The target is a bacterial deoxyuridine 5'-triphosphate nucleotidohydrolase.

Target sequence: MLKVKLQRLHPNALIPAYQSAGASGFDLCALESLEIAPKSVGLVRTGLALELEKGYEVQVRSRSGLALKHQIVVLNSPGTIDSDYRGELQVILMNLGDVPFSIKAGDRIAQGVLCRIFQADFALSTELEATQRGTKGFGSSGV

Starting minibinder sequence: GKEKEKEIKKEFEKGLEELKKMIKNQGKGQKFIDYVVKKLRELYELIKKGEEIFEKLRKFLQKIQKRVPHEIQVKIAQILIKAEQKYKKIN

Backbone model:
């Protein structure tokens, strides 16, 4: 488990939780109620800020249940939170459906996924080590 | 009315100035800033006409998704959603 400092920017903000021991994402909960009209975009506040160390990011991703049942997705999934961002986490939701979608304060509207990342240190080379795949692109394995 | 439209435009312009600073702090050049500003102004004019901007906003965010972090995309959405909501109330 990695320690991540969390700041509550609003007294009503809910602390993120993993729903199970094997869950890859923690719930992001709406700070406030709102309604997203059909074929429209809504901006959902969480009232939270995170302190991430270098080498990590948080990806804001859709909840599969909302996507399937209500056609509610995160517009910019994955919405990447860089390690130097200290502002409020907000979620851009898109209603692809034909009916309004109502959000109540406290509803789980997205998930965050904590990811380890690396920056490359590029080195120019005149040759690369051979592999079985080689330079074959899409057609190399019959796809 | 006319005075409410002035207030909406003033708030939009304030949001644009904040957005420009955020993009500049990401190390992006003036050409990219100008491109984003131009697109937001285009979408704002559609909002003034009462036109739906949903698909155009989606496509625009998709085009810049890899060039700016999430919080800038949130700011863009915030600016346009606020303007749309306010124009809906006066139209």
């Amino acid at each position: 488990m990695l320690k991540v400092k969390l700041q509550r920017l609003h007294p009503n903000a809910l602390i993120p939780a993993y729903q199970s021991a094997g869950a890859s994402g923690f719930d992001l909960c709406a700070l406030e109620s709102l309604e997203i009209a059909p074929k429209s975009v809504g901006l959902v506040r969480t009232g939270l800020a995170l302190e991430l160390e270098k080498g990590y990011e948080v990806q804001v991703r859709s909840r599969s249940g909302l996507a399937l049942k209500h056609q509610i997705v995160v517009l910019n999934s994955p919405g990447t939170i860089d390690s130097d961002y200290r502002g409020e986490l907000q979620v851009i939701l898109m209603n692809l459906g034909d009916v309004p979608f109502s959000i109540k304060a406290g509803d789980r509207i997205a998930q965050g996924v904590l990811c380890r990342i690396f920056q490359a240190d590029f080195a120019l080379s005149t040759e690369l080590e051979a592999t079985q795949r080689g330079t074959k692109g899409f057609g190399s394995s019959g796809v | 009315g006319k005075e409410k439209e002035k207030e909406i435009k003033k708030e939009f312009e304030k949001g644009l100035e904040e957005l420009k600073k955020m993009i500049k702090n990401q190390g992006k050049g003036q050409k990219f800033i100008d491109y984003v500003v131009k697109k937001l102004r285009e979408l704002y004019e559609l909002i003034k006409k009462g036109e739906e901007i949903f698909e155009k906003l989606r496509k625009f965010l998709q085009k810049i998704q890899k060039r700016v972090p999430h919080e800038i995309q949130v700011k863009i959405a915030q600016i346009l959603i606020k303007a749309e909501q306010k124009y809906k109330k006066i139209n």

All structures and outcomes described here are computed predictions of the binding interface, not measurements.

## Variant 1

R58I+V74I ranks worse than the starting design, which remains the current lead. In the lead, binder Arg58 rests against target Leu75 and Met94, while binder Val74 meets target Leu43, Gln90 and Ile92. The variant cannot be placed reliably, so neither isoleucine's contacts are known.

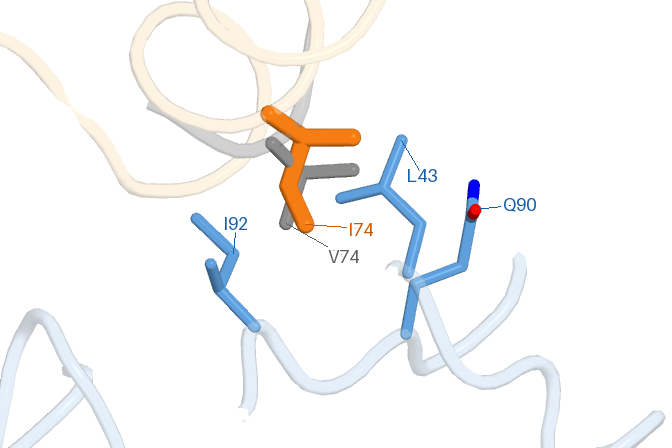
V74I is shown with the old side chain in gray, the new one in orange, and target Leu43, Gln90 and Ile92 in blue. Each close-up shows one of several predicted models, with close polar atoms joined by dashes; the text counts only contacts that most of the models share.

## Variant 2

F54L+P69E is expected to be a weaker binder and yields no dependable bound structure. Binder Phe54 covers target Lys39, Ser40, Val41, Met94 and Leu96, whereas binder Pro69 only grazes the target. Leucine may cover too little, or losing proline may loosen its loop.

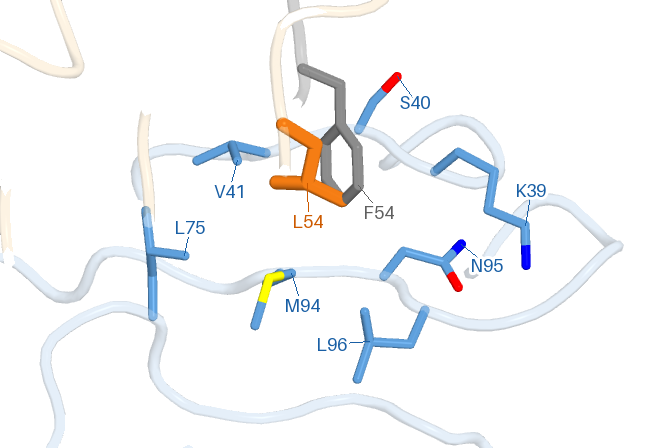
F54L is shown beside target Lys39, Ser40, Val41, Met94 and Leu96.

## Variant 3

F54R+R58N also ranks worse, with its placement unresolved. Both original binder residues touch target Met94. A charge at one position and a short amide at the other plausibly suit this hydrophobic surface poorly.

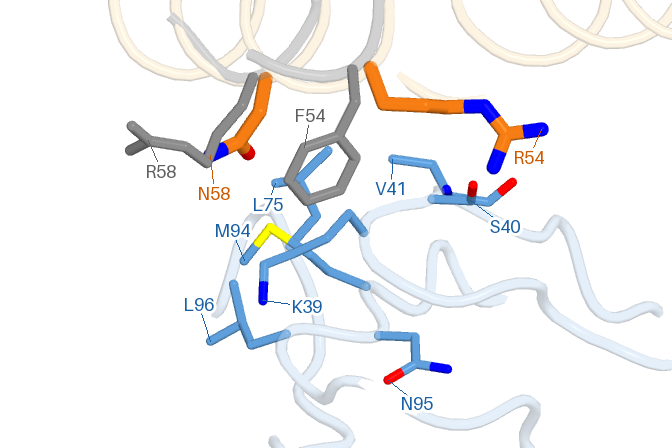
F54R+R58N, laid onto the lead's pose, appears near target Val41, Leu75 and Met94.

## Variant 4

For F54L+I81E the prediction is weaker binding, again without a trustworthy complex. Binder Ile81 lies against target Val41 and Gly42, where a carboxylate could be costly to bury, although the leucine may contribute too.

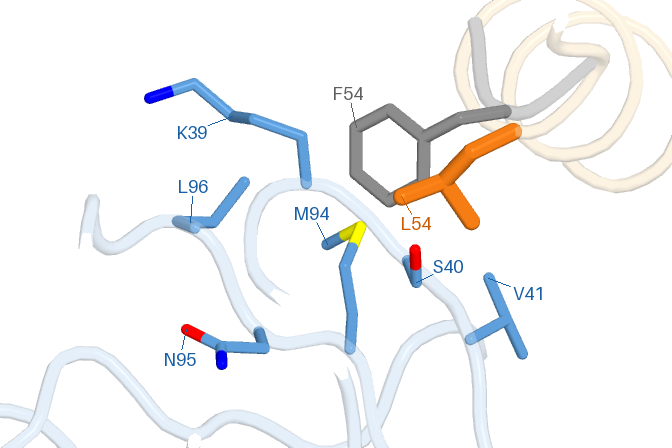
F54L, overlaid on the lead's pose, is drawn with target Ser40, Val41 and Met94.

## Variant 5

F54H+E71K ranks worse and has no convincing binding mode. Histidine offers a smaller, more polar ring than binder Phe54, and lysine reverses the charge of binder Glu71, which touches target Tyr85. Either could be responsible.

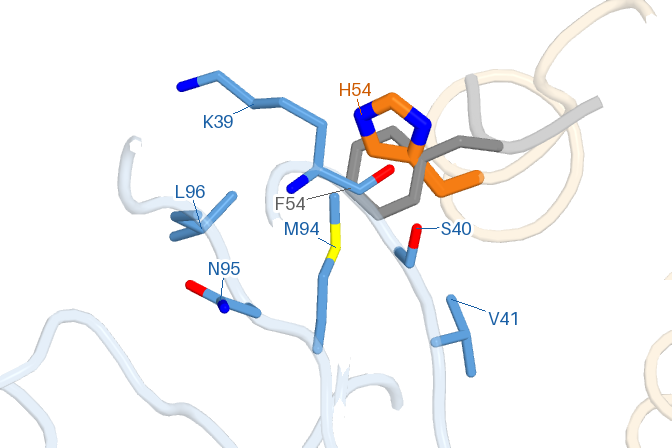
F54H is shown near target Lys39, Val41 and Met94.

## Variant 6

Q73M+A77W is expected to bind more weakly, and its position on the target is uncertain. Methionine cannot reproduce the hydrogen bond from binder Gln73 to target Asn76. Tryptophan may also be too large where binder Ala77 meets target Ile92.

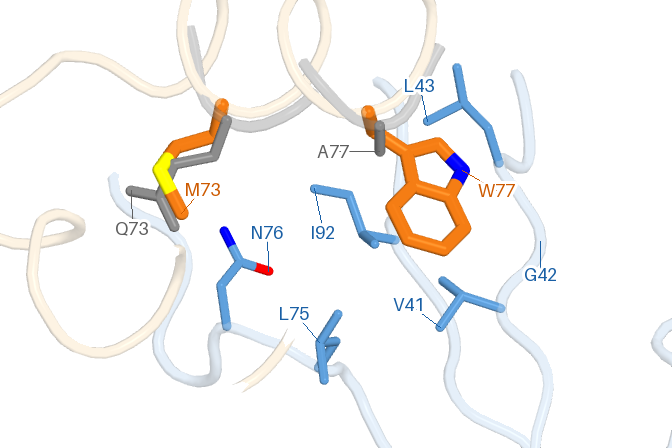
Q73M+A77W is drawn with target Leu43, Leu75, Asn76 and Ile92.

## Variant 7

L61Y+Q65R ranks far better than the starting design and becomes the current lead. Binder Leu61 touches only target Leu75, but tyrosine also reaches Asn76 and Ile92. Binder Arg65 still lies against target Asn76, without glutamine's hydrogen bond to its backbone.

Binder His70 gains packing with target Tyr85 and Gln90, but loses its Gly79 contact and its hydrogen bonds to Asn76 and Thr80. The tyrosine's wider coverage is a likely source of the gain, though it is not tested alone.

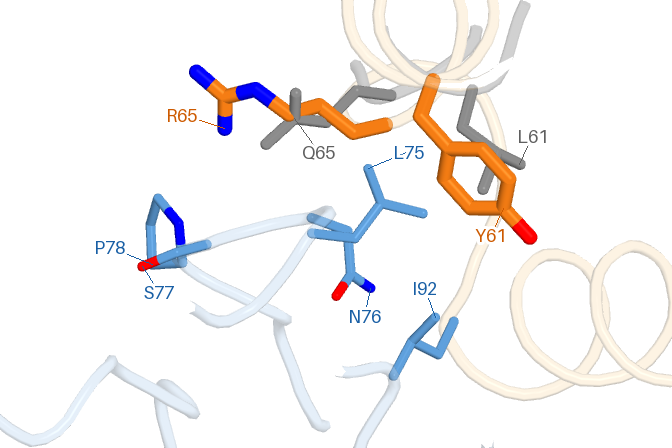
L61Y+Q65R is shown against target Leu75, Asn76, Pro78 and Ile92.

## Variant 8

F54W+I81L is expected to be a stronger binder and takes over as the current lead. Binder Trp54 packs against target Ser40, Val41 and Met94 and hydrogen-bonds to Ser40, giving up phenylalanine's contacts with Lys39, Asn95 and Leu96. Binder Leu81 keeps target Val41 but not Gly42 or Leu43.

Elsewhere, binder His70 gains target Val60 and recovers Gly79 and the Asn76 hydrogen bond, while binder Leu57, Arg58 and Arg65 lose some packing. The large indole may suit this mostly nonpolar patch, but the paired mutations share the credit.

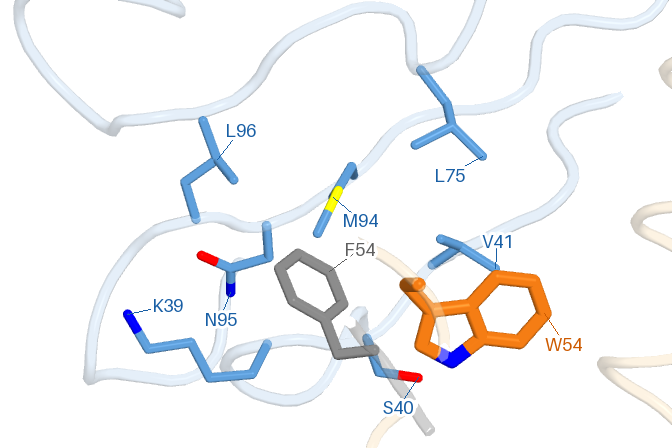
F54W appears with target Ser40, Val41, Leu75 and Met94.

## Variant 9

Q78D+L81F ranks far worse than the current lead. Binder positions 78 and 81 still touch target Leu43 and Val41, respectively, but binder Val74 loses Leu43 and binder Glu84 loses a hydrogen bond to target Ser40. A charge beside leucine, or a rigid ring beside valine, may be poorly tolerated.

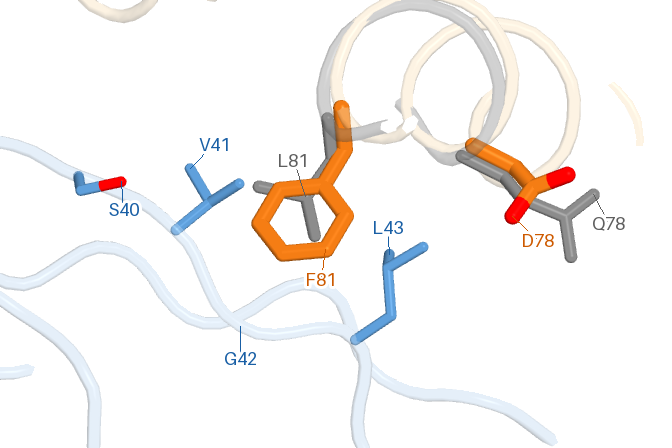
Q78D+L81F is shown beside target Val41, Gly42 and Leu43.

## Variant 10

Q78I+L81M ranks about the same as the current lead and is not kept. Binder Ile78 retains target Leu43, and binder Met81 extends from target Val41 to Gly42 and Leu43. Binder Val74 and Glu84 lose the same contacts as in variant 9, suggesting that the penalty there comes from the new side chains themselves.

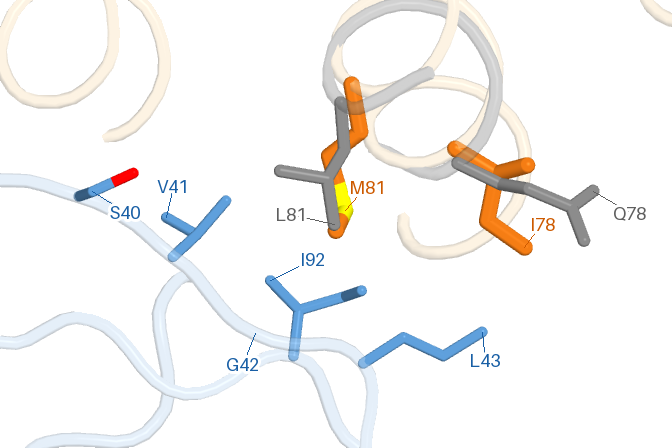
Q78I+L81M is drawn with target Val41, Gly42, Leu43 and Ile92.

## Variant 11

R65T+Q73D leaves predicted binding essentially unchanged, so the lead stands. Binder Arg65 by now only brushes target Pro78, and threonine is similarly peripheral. Binder Asp73 preserves glutamine's packing and hydrogen bond with target Asn76, which may explain the tolerance. The bond from binder Glu84 to target Ser40 again disappears.

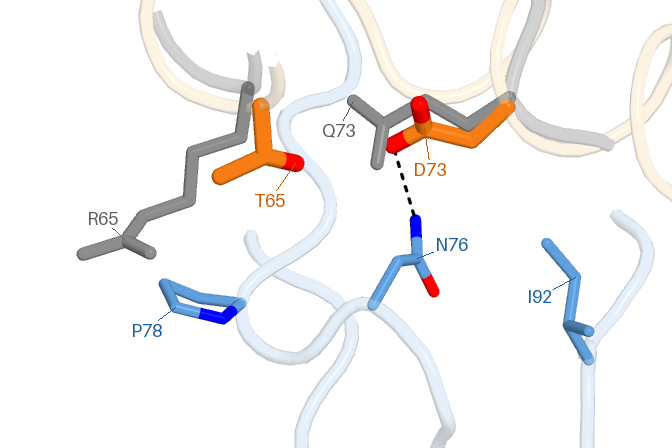
R65T+Q73D is shown near target Asn76, Pro78 and Ile92.

## Variant 12

A77L+L81P ranks far worse, and no reliable complex emerges. Leucine may crowd target Ile92, which binder Ala77 already touches. Proline, replacing binder Leu81 opposite target Val41, removes a backbone hydrogen-bond donor and could distort the fourth helix.

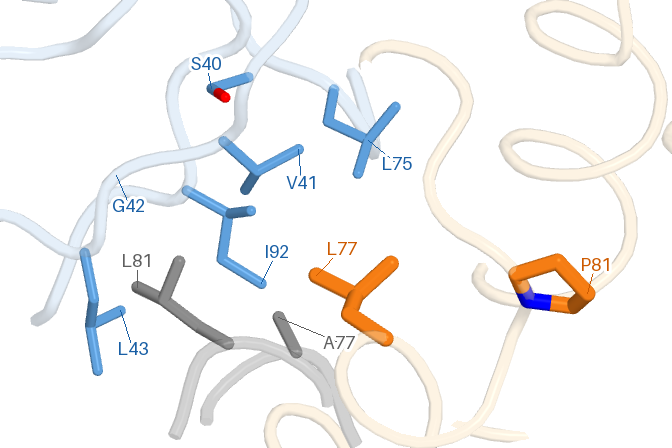
A77L+L81P appears beside target Val41, Leu43 and Ile92.

## Variant 13

With R65K+H70S, a weaker binder is expected. Binder Lys65 makes no lasting contact, but arginine made little. Binder Ser70 keeps target Gly79 and the backbone-to-backbone hydrogen bond with Thr80, yet loses histidine's packing against Val60, Thr80 and Ile81 and its bonds to Asn76 and the Gln90 backbone. Serine is probably too short for this site.

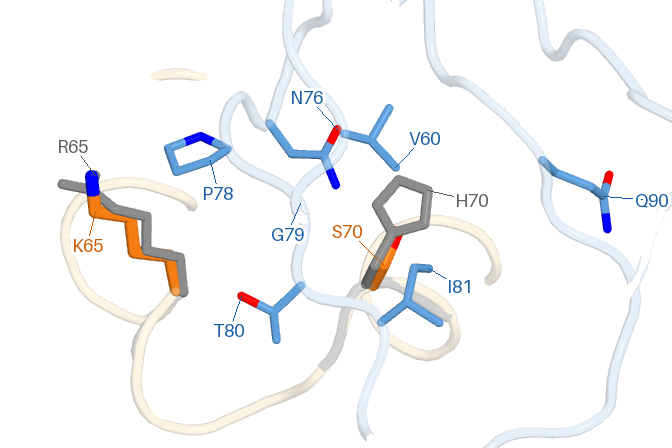
R65K+H70S is drawn with target Val60, Asn76, Gly79, Thr80, Ile81 and Gln90.

## Variant 14

E55P+R58I ranks far worse than the current lead. Binder Pro55 packs against target Met94, which glutamate only skims, and binder Ile58 keeps target Leu75. However, binder Gln73 and Val74 lose packing with target Asn76 and Leu43, respectively. Proline may disturb the third helix, although R58I also features in the poorer variant 1.

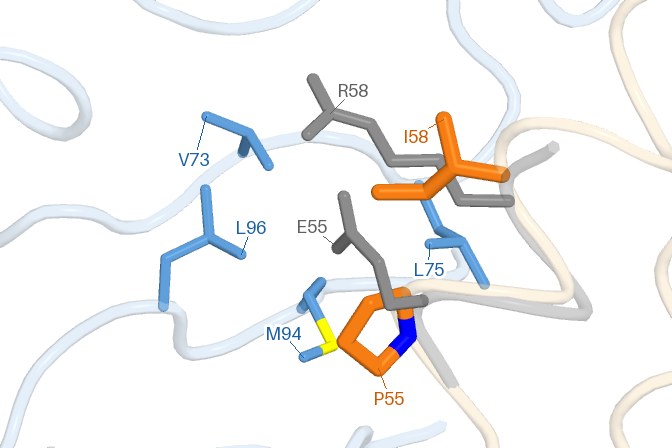
E55P+R58I is shown near target Leu75, Met94 and Leu96.

## Variant 15

L57A+Q73H ranks better and becomes the current lead. Binder Ala57 gives up leucine's contact with target Leu75, while binder His73 maintains the packing and hydrogen bond with target Asn76. Binder Trp54 now reaches target Leu75, and binder Arg58 gains Met94 and Leu96, although binder Glu84 loses its bond to target Ser40. Alanine may let its neighbours settle closer, but histidine's contribution cannot be separated.

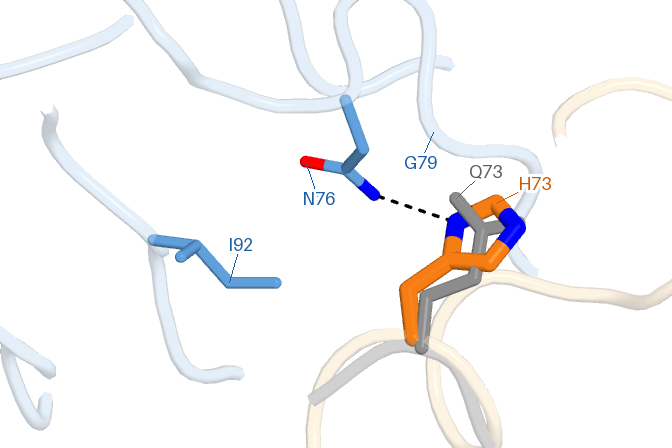
Q73H is drawn with target Asn76, Gly79 and Ile92.

## Variant 16

V37I+H70Q is expected to bind about as well as the current lead and is not adopted. Binder position 37 has no persistent target contact with either residue. Binder Gln70 reproduces histidine's hydrogen bonds and its packing against target Val60, Gly79 and Ile81, though not Thr80, while binder Glu52 loses target Lys39. Glutamine apparently supplies the reach and polarity that serine lacks.

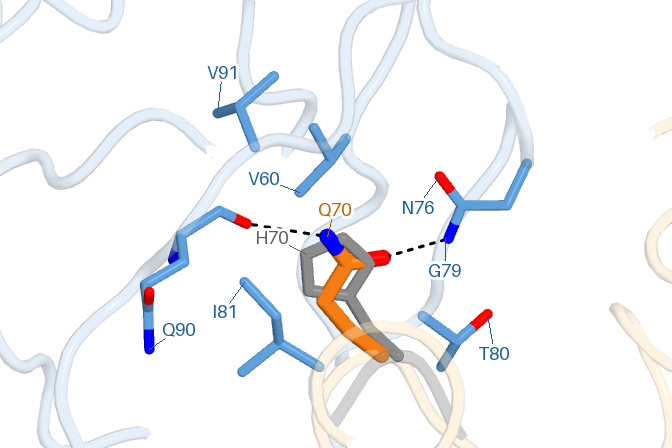
H70Q appears among target Val60, Asn76, Gly79, Thr80, Ile81 and Gln90.

## What the target asks of a binder

Variant 15 is the best design overall, ranking far better than the start with a confidently predicted interface. It carries F54W+L57A+L61Y+Q65R+Q73H+I81L.

Final sequence: GKEKEKEIKKEFEKGLEELKKMIKNQGKGQKFIDYVVKKLRELYELIKKGEEIWEKARKFYQKIRKRVPHEIHVKIAQILLKAEQKYKKIN

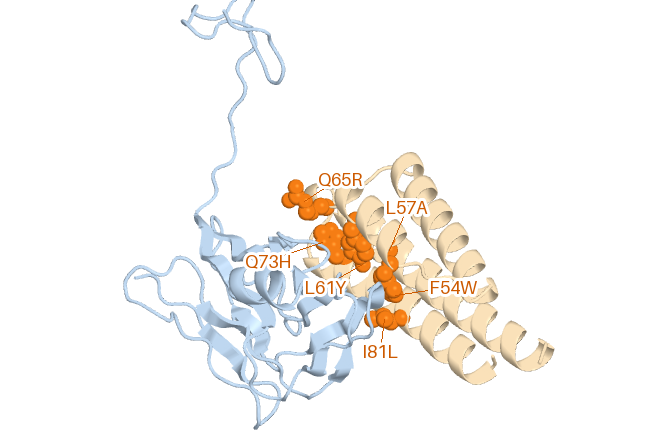
The final complex is shown with the target in pale blue, the binder in pale orange, and side chains that differ from the start as orange spheres.

Because mutations come in pairs, individual preferences remain inferences. On the binder's third helix, the predictions favor large aromatics: Trp54 over target Val41, Leu75 and Met94, and Tyr61 across target Leu75, Asn76 and Ile92. Binder Arg58 adds long-chain packing, while position 57 can be small and position 65 appears permissive.

On the fourth helix, they favor histidine or glutamine at binder position 70, long enough to hydrogen-bond to target Asn76 and the Gln90 backbone. Binder position 73 suits a polar partner for Asn76. Compact Val74 and Ala77 fit against target Ile92, with leucine or methionine at binder position 81 over target Val41.

The predictions argue against proline within these helices, leucine, histidine or arginine at binder position 54, shorter side chains at 58 or 70, bulk at 77, and acidic residues facing target Val41 or Leu43.